User: The target is a DUF1883 domain-containing protein.

Target sequence: MTSYLKEGEMSYIHSREYLKDGNVVSVQCSHQINVLVMDDNQYSNYRNGRQYRYYGGFYKQFPANIIPPHSGYWNVVLAMPPGYSANIKHTISVLNA

Starting binder: MPNEEPKFRLAVSLEFADGTTHSNAFEAHEPFPSEEELDEAIRAAKKILALFKKVYRERRAAQ

Co-folded model of the target and the binder:
Amino acid sequence: MTSYLKEGEMSYIHSREYLKDGNVVSVQCSHQINVLVMDDNQYSNYRNGRQYRYYGGFYKQFPANIIPPHSGYWNVVLAMPPGYSANIKHTISVLNA
Amino acid sequence: MPNEEPKFRLAVSLEFADGTTHSNAFEAHEPFPSEEELDEAIRAAKKILALFKKVYRERRAAQ
């Protein structure tokens, strides 16, 4: 399920996705953007300004394909660099490998 | 902050001469993730490398 807006001020796109073994998170985007894939604990750290970890990073080419280490729920975040704002077009897909 | 330089990065990439790049990374904002975290990142990297083999085959078939 993809959603926009979270923490009052809009700064990223977030979707919480269930991934089975063999699934791939595939992201298309109109702009170079951070694509972060985090379990619920790390997403909580991210939201609260604590130290965090993720799979992904800053992507300049798409699709960006990310496979986390295990099945379960994963949080996919698309975040423009600090100080950037754009009307982006995106897709977040869960694909069978 | 996502654009803050990570202190630890484990990455794999597949690049073709035409500039097409497929890449994935595990990044952390601490210099030494635990061994358990590193093992998980390696597992993720192995899955991505298997996907790169599929990409190679598809690219070769399209020539």

Model: All structures and binding changes here are computational predictions, not observations.

User: The first trial is I48->Y. Is it true, as my colleague thinks, that this variant is predicted to bind more poorly than the starting binder?

Model: No, predicted binding is comparable. In the binder's helix, I48 rests against target I66 and I67. Tyrosine keeps I67 and trades I66 for target N65, hydrogen bonding to its backbone. Elsewhere, binder K47 gains a salt bridge to target D21, while binder S23 loses its backbone hydrogen bond to target Y59. These changes may offset each other, and the start remains the running best.

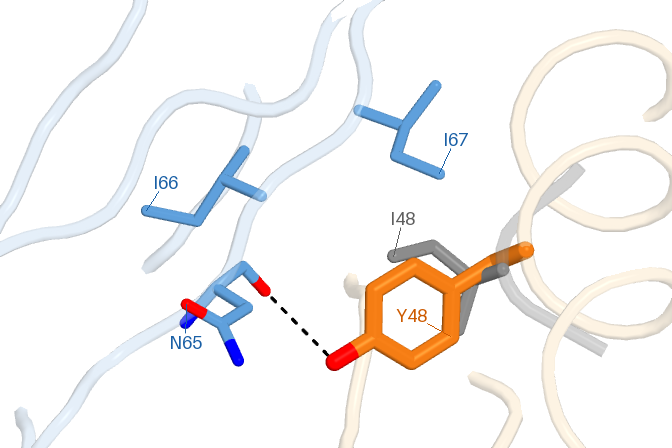
I48->Y beside target N65, I66 and I67, with the old side chain gray, the new one orange and target residues blue. Only one of the repeated predictions is pictured each time, with dashes for its possible hydrogen bonds; the discussion ignores those that don't recur across predictions.

User: Can T21->V be regarded as beneficial for engaging the target?

Model: No, it is predicted to be inconsequential. T21, on the binder's second strand, hydrogen bonds to target Q61 through its backbone, which valine also does. Threonine stays.

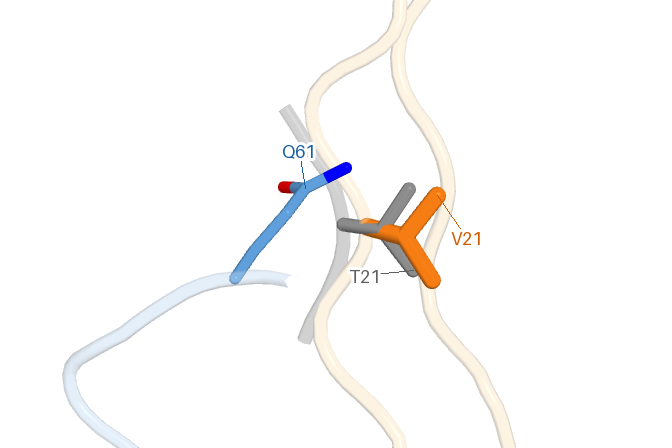
T21->V with target Q61.

User: Is G19->T a predicted gain-of-affinity substitution?

Model: No, it sharply reduces predicted affinity. G19, on the same strand, makes a backbone hydrogen bond to target Q61, whereas threonine only grazes that residue. Binder N24 also loses its hydrogen bond to the backbone of target N65. Glycine may permit a backbone shape that a branched residue resists.

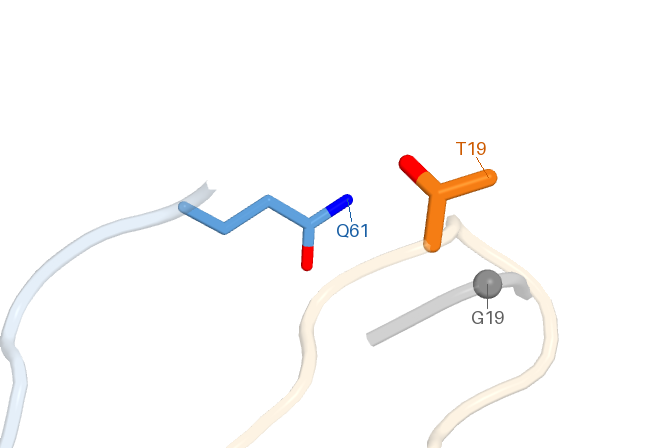
G19->T with target Q61.

User: Is the E40->D variant predicted to bind less well than the running best?

Model: No, better binding is expected, and E40->D is carried forward. Both acidic side chains touch target P69 from the binder's helix, but with the shorter aspartate, binder K47 gains a salt bridge to target D21. The benefit may therefore be indirect, through how the helix settles against the target's loops.

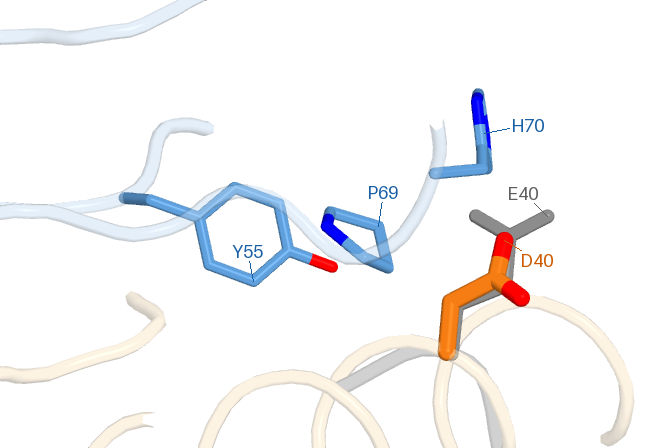
E40->D with target Y55, P69 and H70.

User: My colleague thinks G19->Y is predicted to bind more poorly than this new running best. Is that so?

Model: Yes, predicted binding is far weaker. Tyrosine lies against target Q61 but gives up the backbone hydrogen bond, and the bonds from binder S23 and N24 to target Y59 and N65 disappear too. With both threonine and tyrosine faring badly, this position seems to need glycine's small size or flexibility.

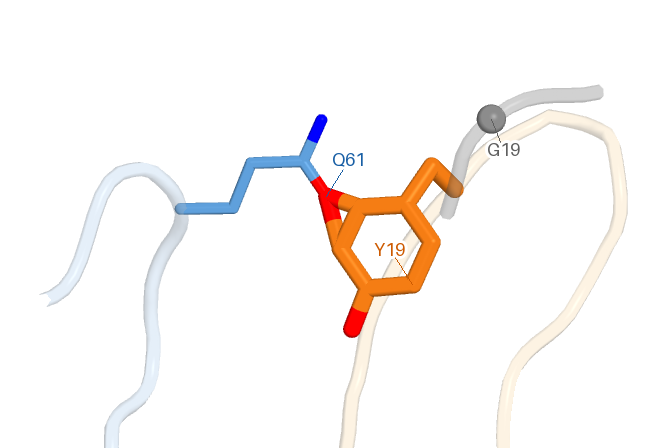
G19->Y with target Q61.

User: Can P33->S be considered beneficial?

Model: No, it is predicted to be highly detrimental. P33, in a binder loop, only brushes target R53, and serine makes no lasting contact. Yet binder G19, T21 and S23 lose their backbone hydrogen bonds to target Q61 and Y59. Proline's rigidity may help position the strand from a distance.

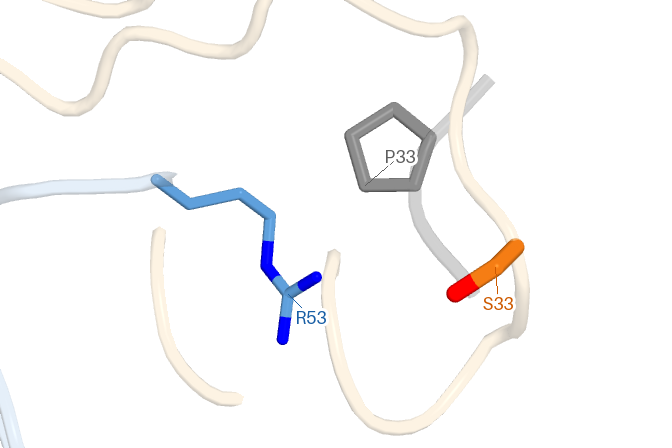
P33->S with target R53.

User: Does L51->K gain predicted affinity?

Model: No, computed affinity drops steeply. L51, in the binder's helix, contacts target N65 and I67. Lysine contacts target V24 and I67, and binder N24 loses its bond to the target N65 backbone. Placing a charge beside these hydrophobic residues is probably costly.

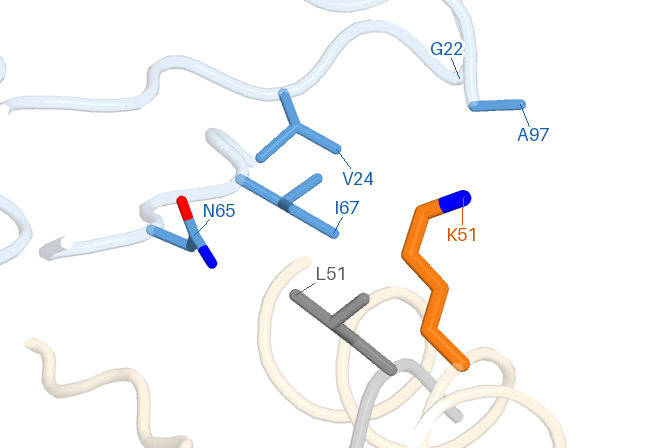
L51->K with target G22, V24, N65, I67 and A97.

User: Is weaker binding predicted for M1->V?

Model: No, comparable binding is expected. The binder's first residue exchanges a backbone hydrogen bond to target Y52 for contacts with target M10 and P82, while binder R43 gains a hydrogen bond to target H70. This brings no clear advantage, so M1 stays.

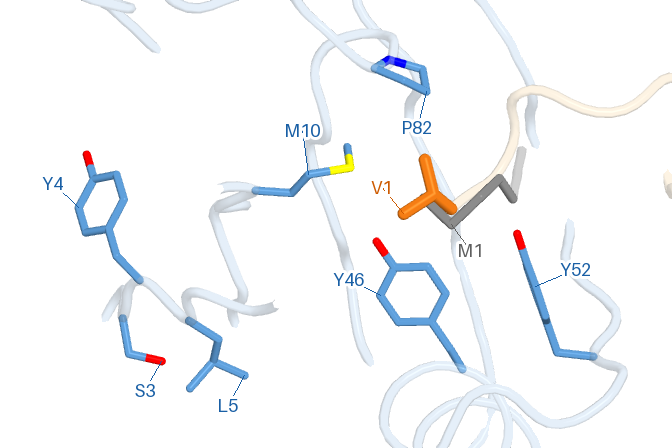
M1->V with nearby target residues, including M10, Y52 and P82.

User: Is A41->W modelled as binding more poorly than the running best, as my colleague suspects?

Model: Yes, far more poorly in the prediction. A41, in the binder's helix, hardly reaches target Y55. Tryptophan presses against it, and binder P2 gains contact with target Y46, but binder K47 loses its hydrogen bond to the target P69 backbone. The bulky ring may keep the helix from seating properly.

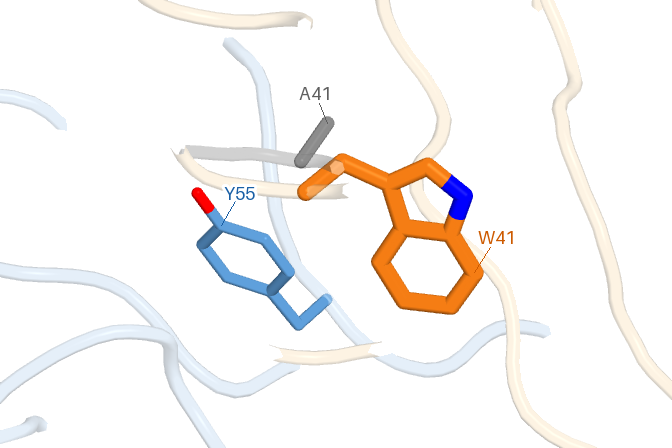
A41->W with target Y55.

User: Can M1->Y be regarded as helpful for binding?

Model: No, it makes little predicted difference and is not kept. Tyrosine leans on target Y46 in place of the backbone bond to target Y52. As with valine, the binder's terminus finds another partner, suggesting that it contributes little.

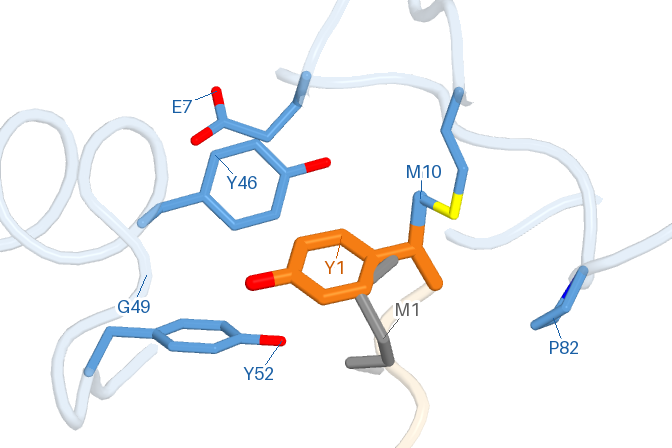
M1->Y, with the old binder laid onto the new pose, near target residues including M10, Y46, Y52 and P82.

User: Is E4->L computed to be a gain-of-affinity substitution?

Model: No, predicted affinity is essentially unchanged. Neither side chain at this binder loop position holds a stable contact with the target. Binder M1 and P2 pick up target Y46 and A79, respectively, without evident benefit, so E4 remains.

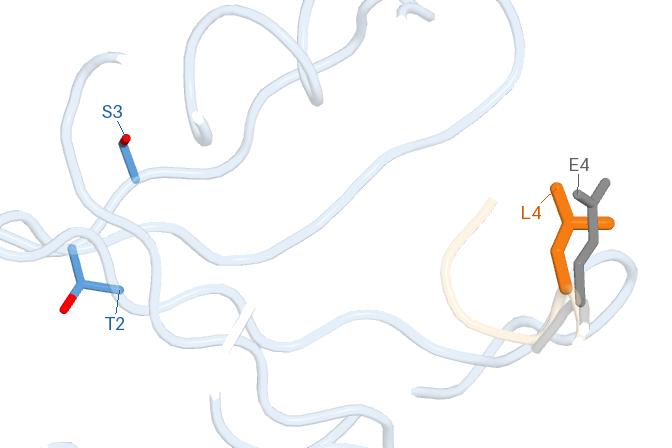
E4->L with target T2 and S3.

User: Is the A28->S variant expected to bind less well than the running best?

Model: No, better binding is predicted, and A28->S joins the running best. A28, on the binder's second strand, sits against target R53. Serine only skims target Y52 and R53, and binder E30 loses its salt bridge to target R53. These contacts do not explain the improvement.

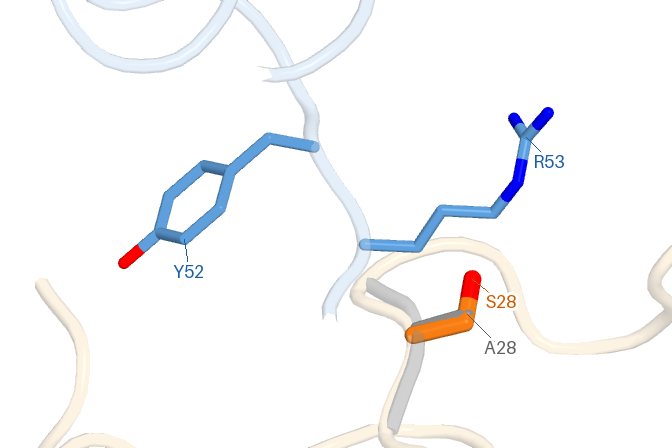
A28->S with target Y52 and R53.

User: My colleague thinks N24->Q weakens predicted binding. What is your opinion?

Model: It is predicted to bind more strongly, and becomes the running best. On the binder's second strand, N24 hydrogen bonds to the backbone of target N65. Glutamine, one carbon longer, bonds instead to the backbone of target I67 and lies against I66, so its reach may suit this site better. Among other shifts, binder R43 replaces K47 in bonding to the target P69 backbone, binder H29 gains side contact with target Q51, and binder I48 loses touch with target I66.

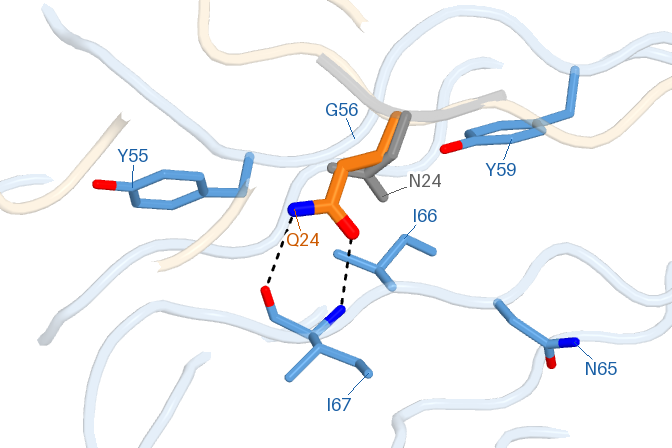
N24->Q with nearby target residues, including N65, I66 and I67.

User: Can L51->M be regarded as beneficial?

Model: No, its modelled effect is negligible. Methionine preserves leucine's contacts with target V24 and I67 and adds N65. Another hydrophobic side chain apparently does the same job, and leucine stays.

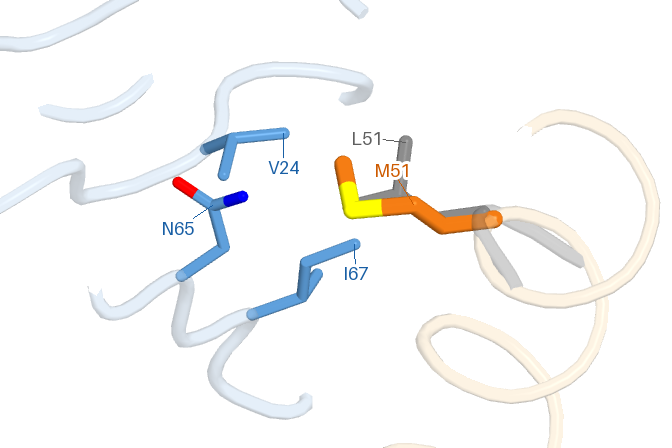
L51->M with target V24, N65 and I67.

User: Does L51->Y improve predicted affinity?

Model: No, computed affinity is about the same, so leucine again stays. Tyrosine keeps target V24 and I67 and reaches N65 and A97, while binder M1 gains target M10 and P82. Taken with methionine and lysine, this suggests that a largely nonpolar, uncharged side chain matters more here than exact shape.

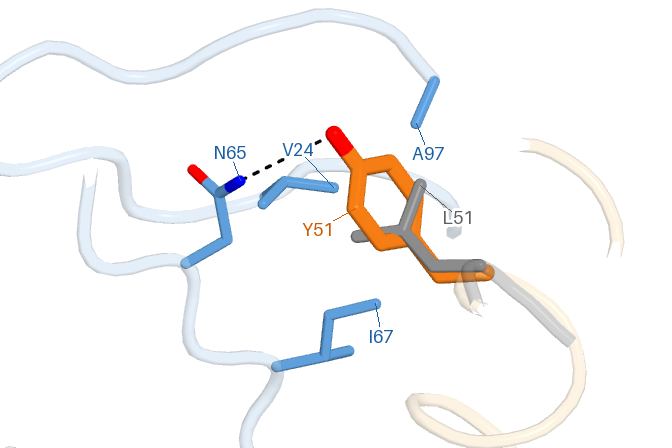
L51->Y with target V24, N65, I67 and A97.

User: Would the A44->S variant be predicted to bind less well?

Model: No, comparable binding is expected, and alanine is retained. Both residues fit against target Y55 and P69 from the binder's helix, and serine adds a hydrogen bond to the target I67 backbone. Binder K47 swaps packing against target P69 for a bond to its backbone, and binder K54 bonds to the target A97 backbone. The new bonds may only repay the cost of removing water from polar groups.

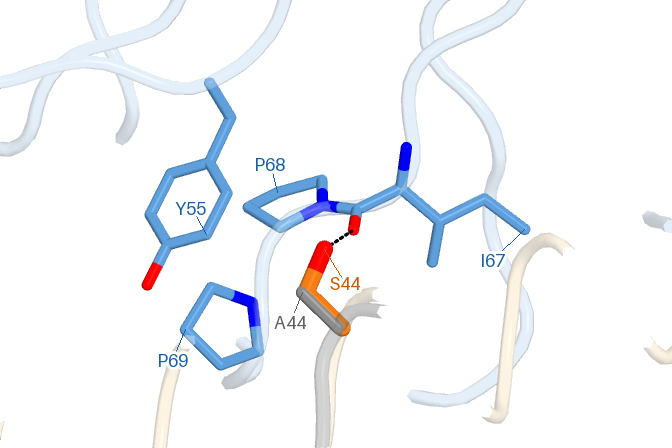
A44->S with target Y55, I67, P68 and P69.

User: Which design is best overall, and what does this target want from a binder?

Model: The best is E40->D + A28->S + N24->Q, predicted to bind far better than the start, with a confidently modelled interface.

Its sequence: MPNEEPKFRLAVSLEFADGTTHSQAFESHEPFPSEEELDDAIRAAKKILALFKKVYRERRAAQ

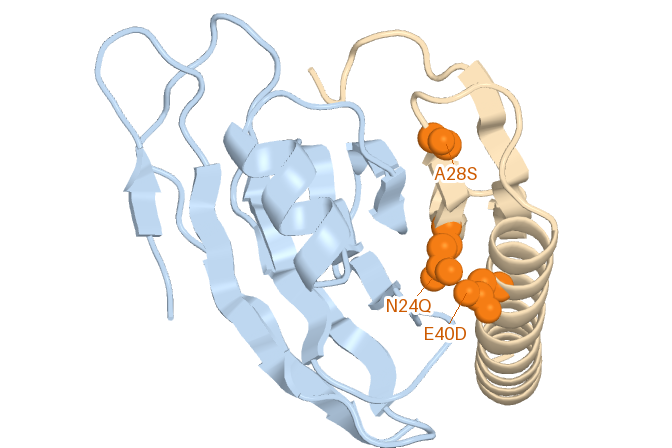
The whole final complex, with the target pale blue, the binder pale orange and side chains that differ from the start as orange spheres.

The predictions favor a binder strand, running from G19 toward H29, whose backbone hydrogen bonds to target Q61, Y59, G56, Y54 and Y52. Along it they prefer glycine at 19, glutamine at 24 to reach target I66 and I67, and, for unclear reasons, serine at 28. Binder F26 covers target R53 and Y55, and binder E37 forms a salt bridge with that arginine, though neither is varied here.

In the binder's helix, they favor a short aspartate at 40, which in the final design hydrogen bonds to target H70, while binder K47 pairs with target D21. Small residues suit binder positions 41 and 44 beside target Y55, and uncharged, largely hydrophobic ones suit 48 and 51 against target I67.

They disfavor larger residues at binder position 19, replacing its P33 with serine, bulk at 41 and lysine at 51. The substitutions tried at 1, 4 and 21 make little predicted difference, and extra contacts alone are no assurance of better predicted binding.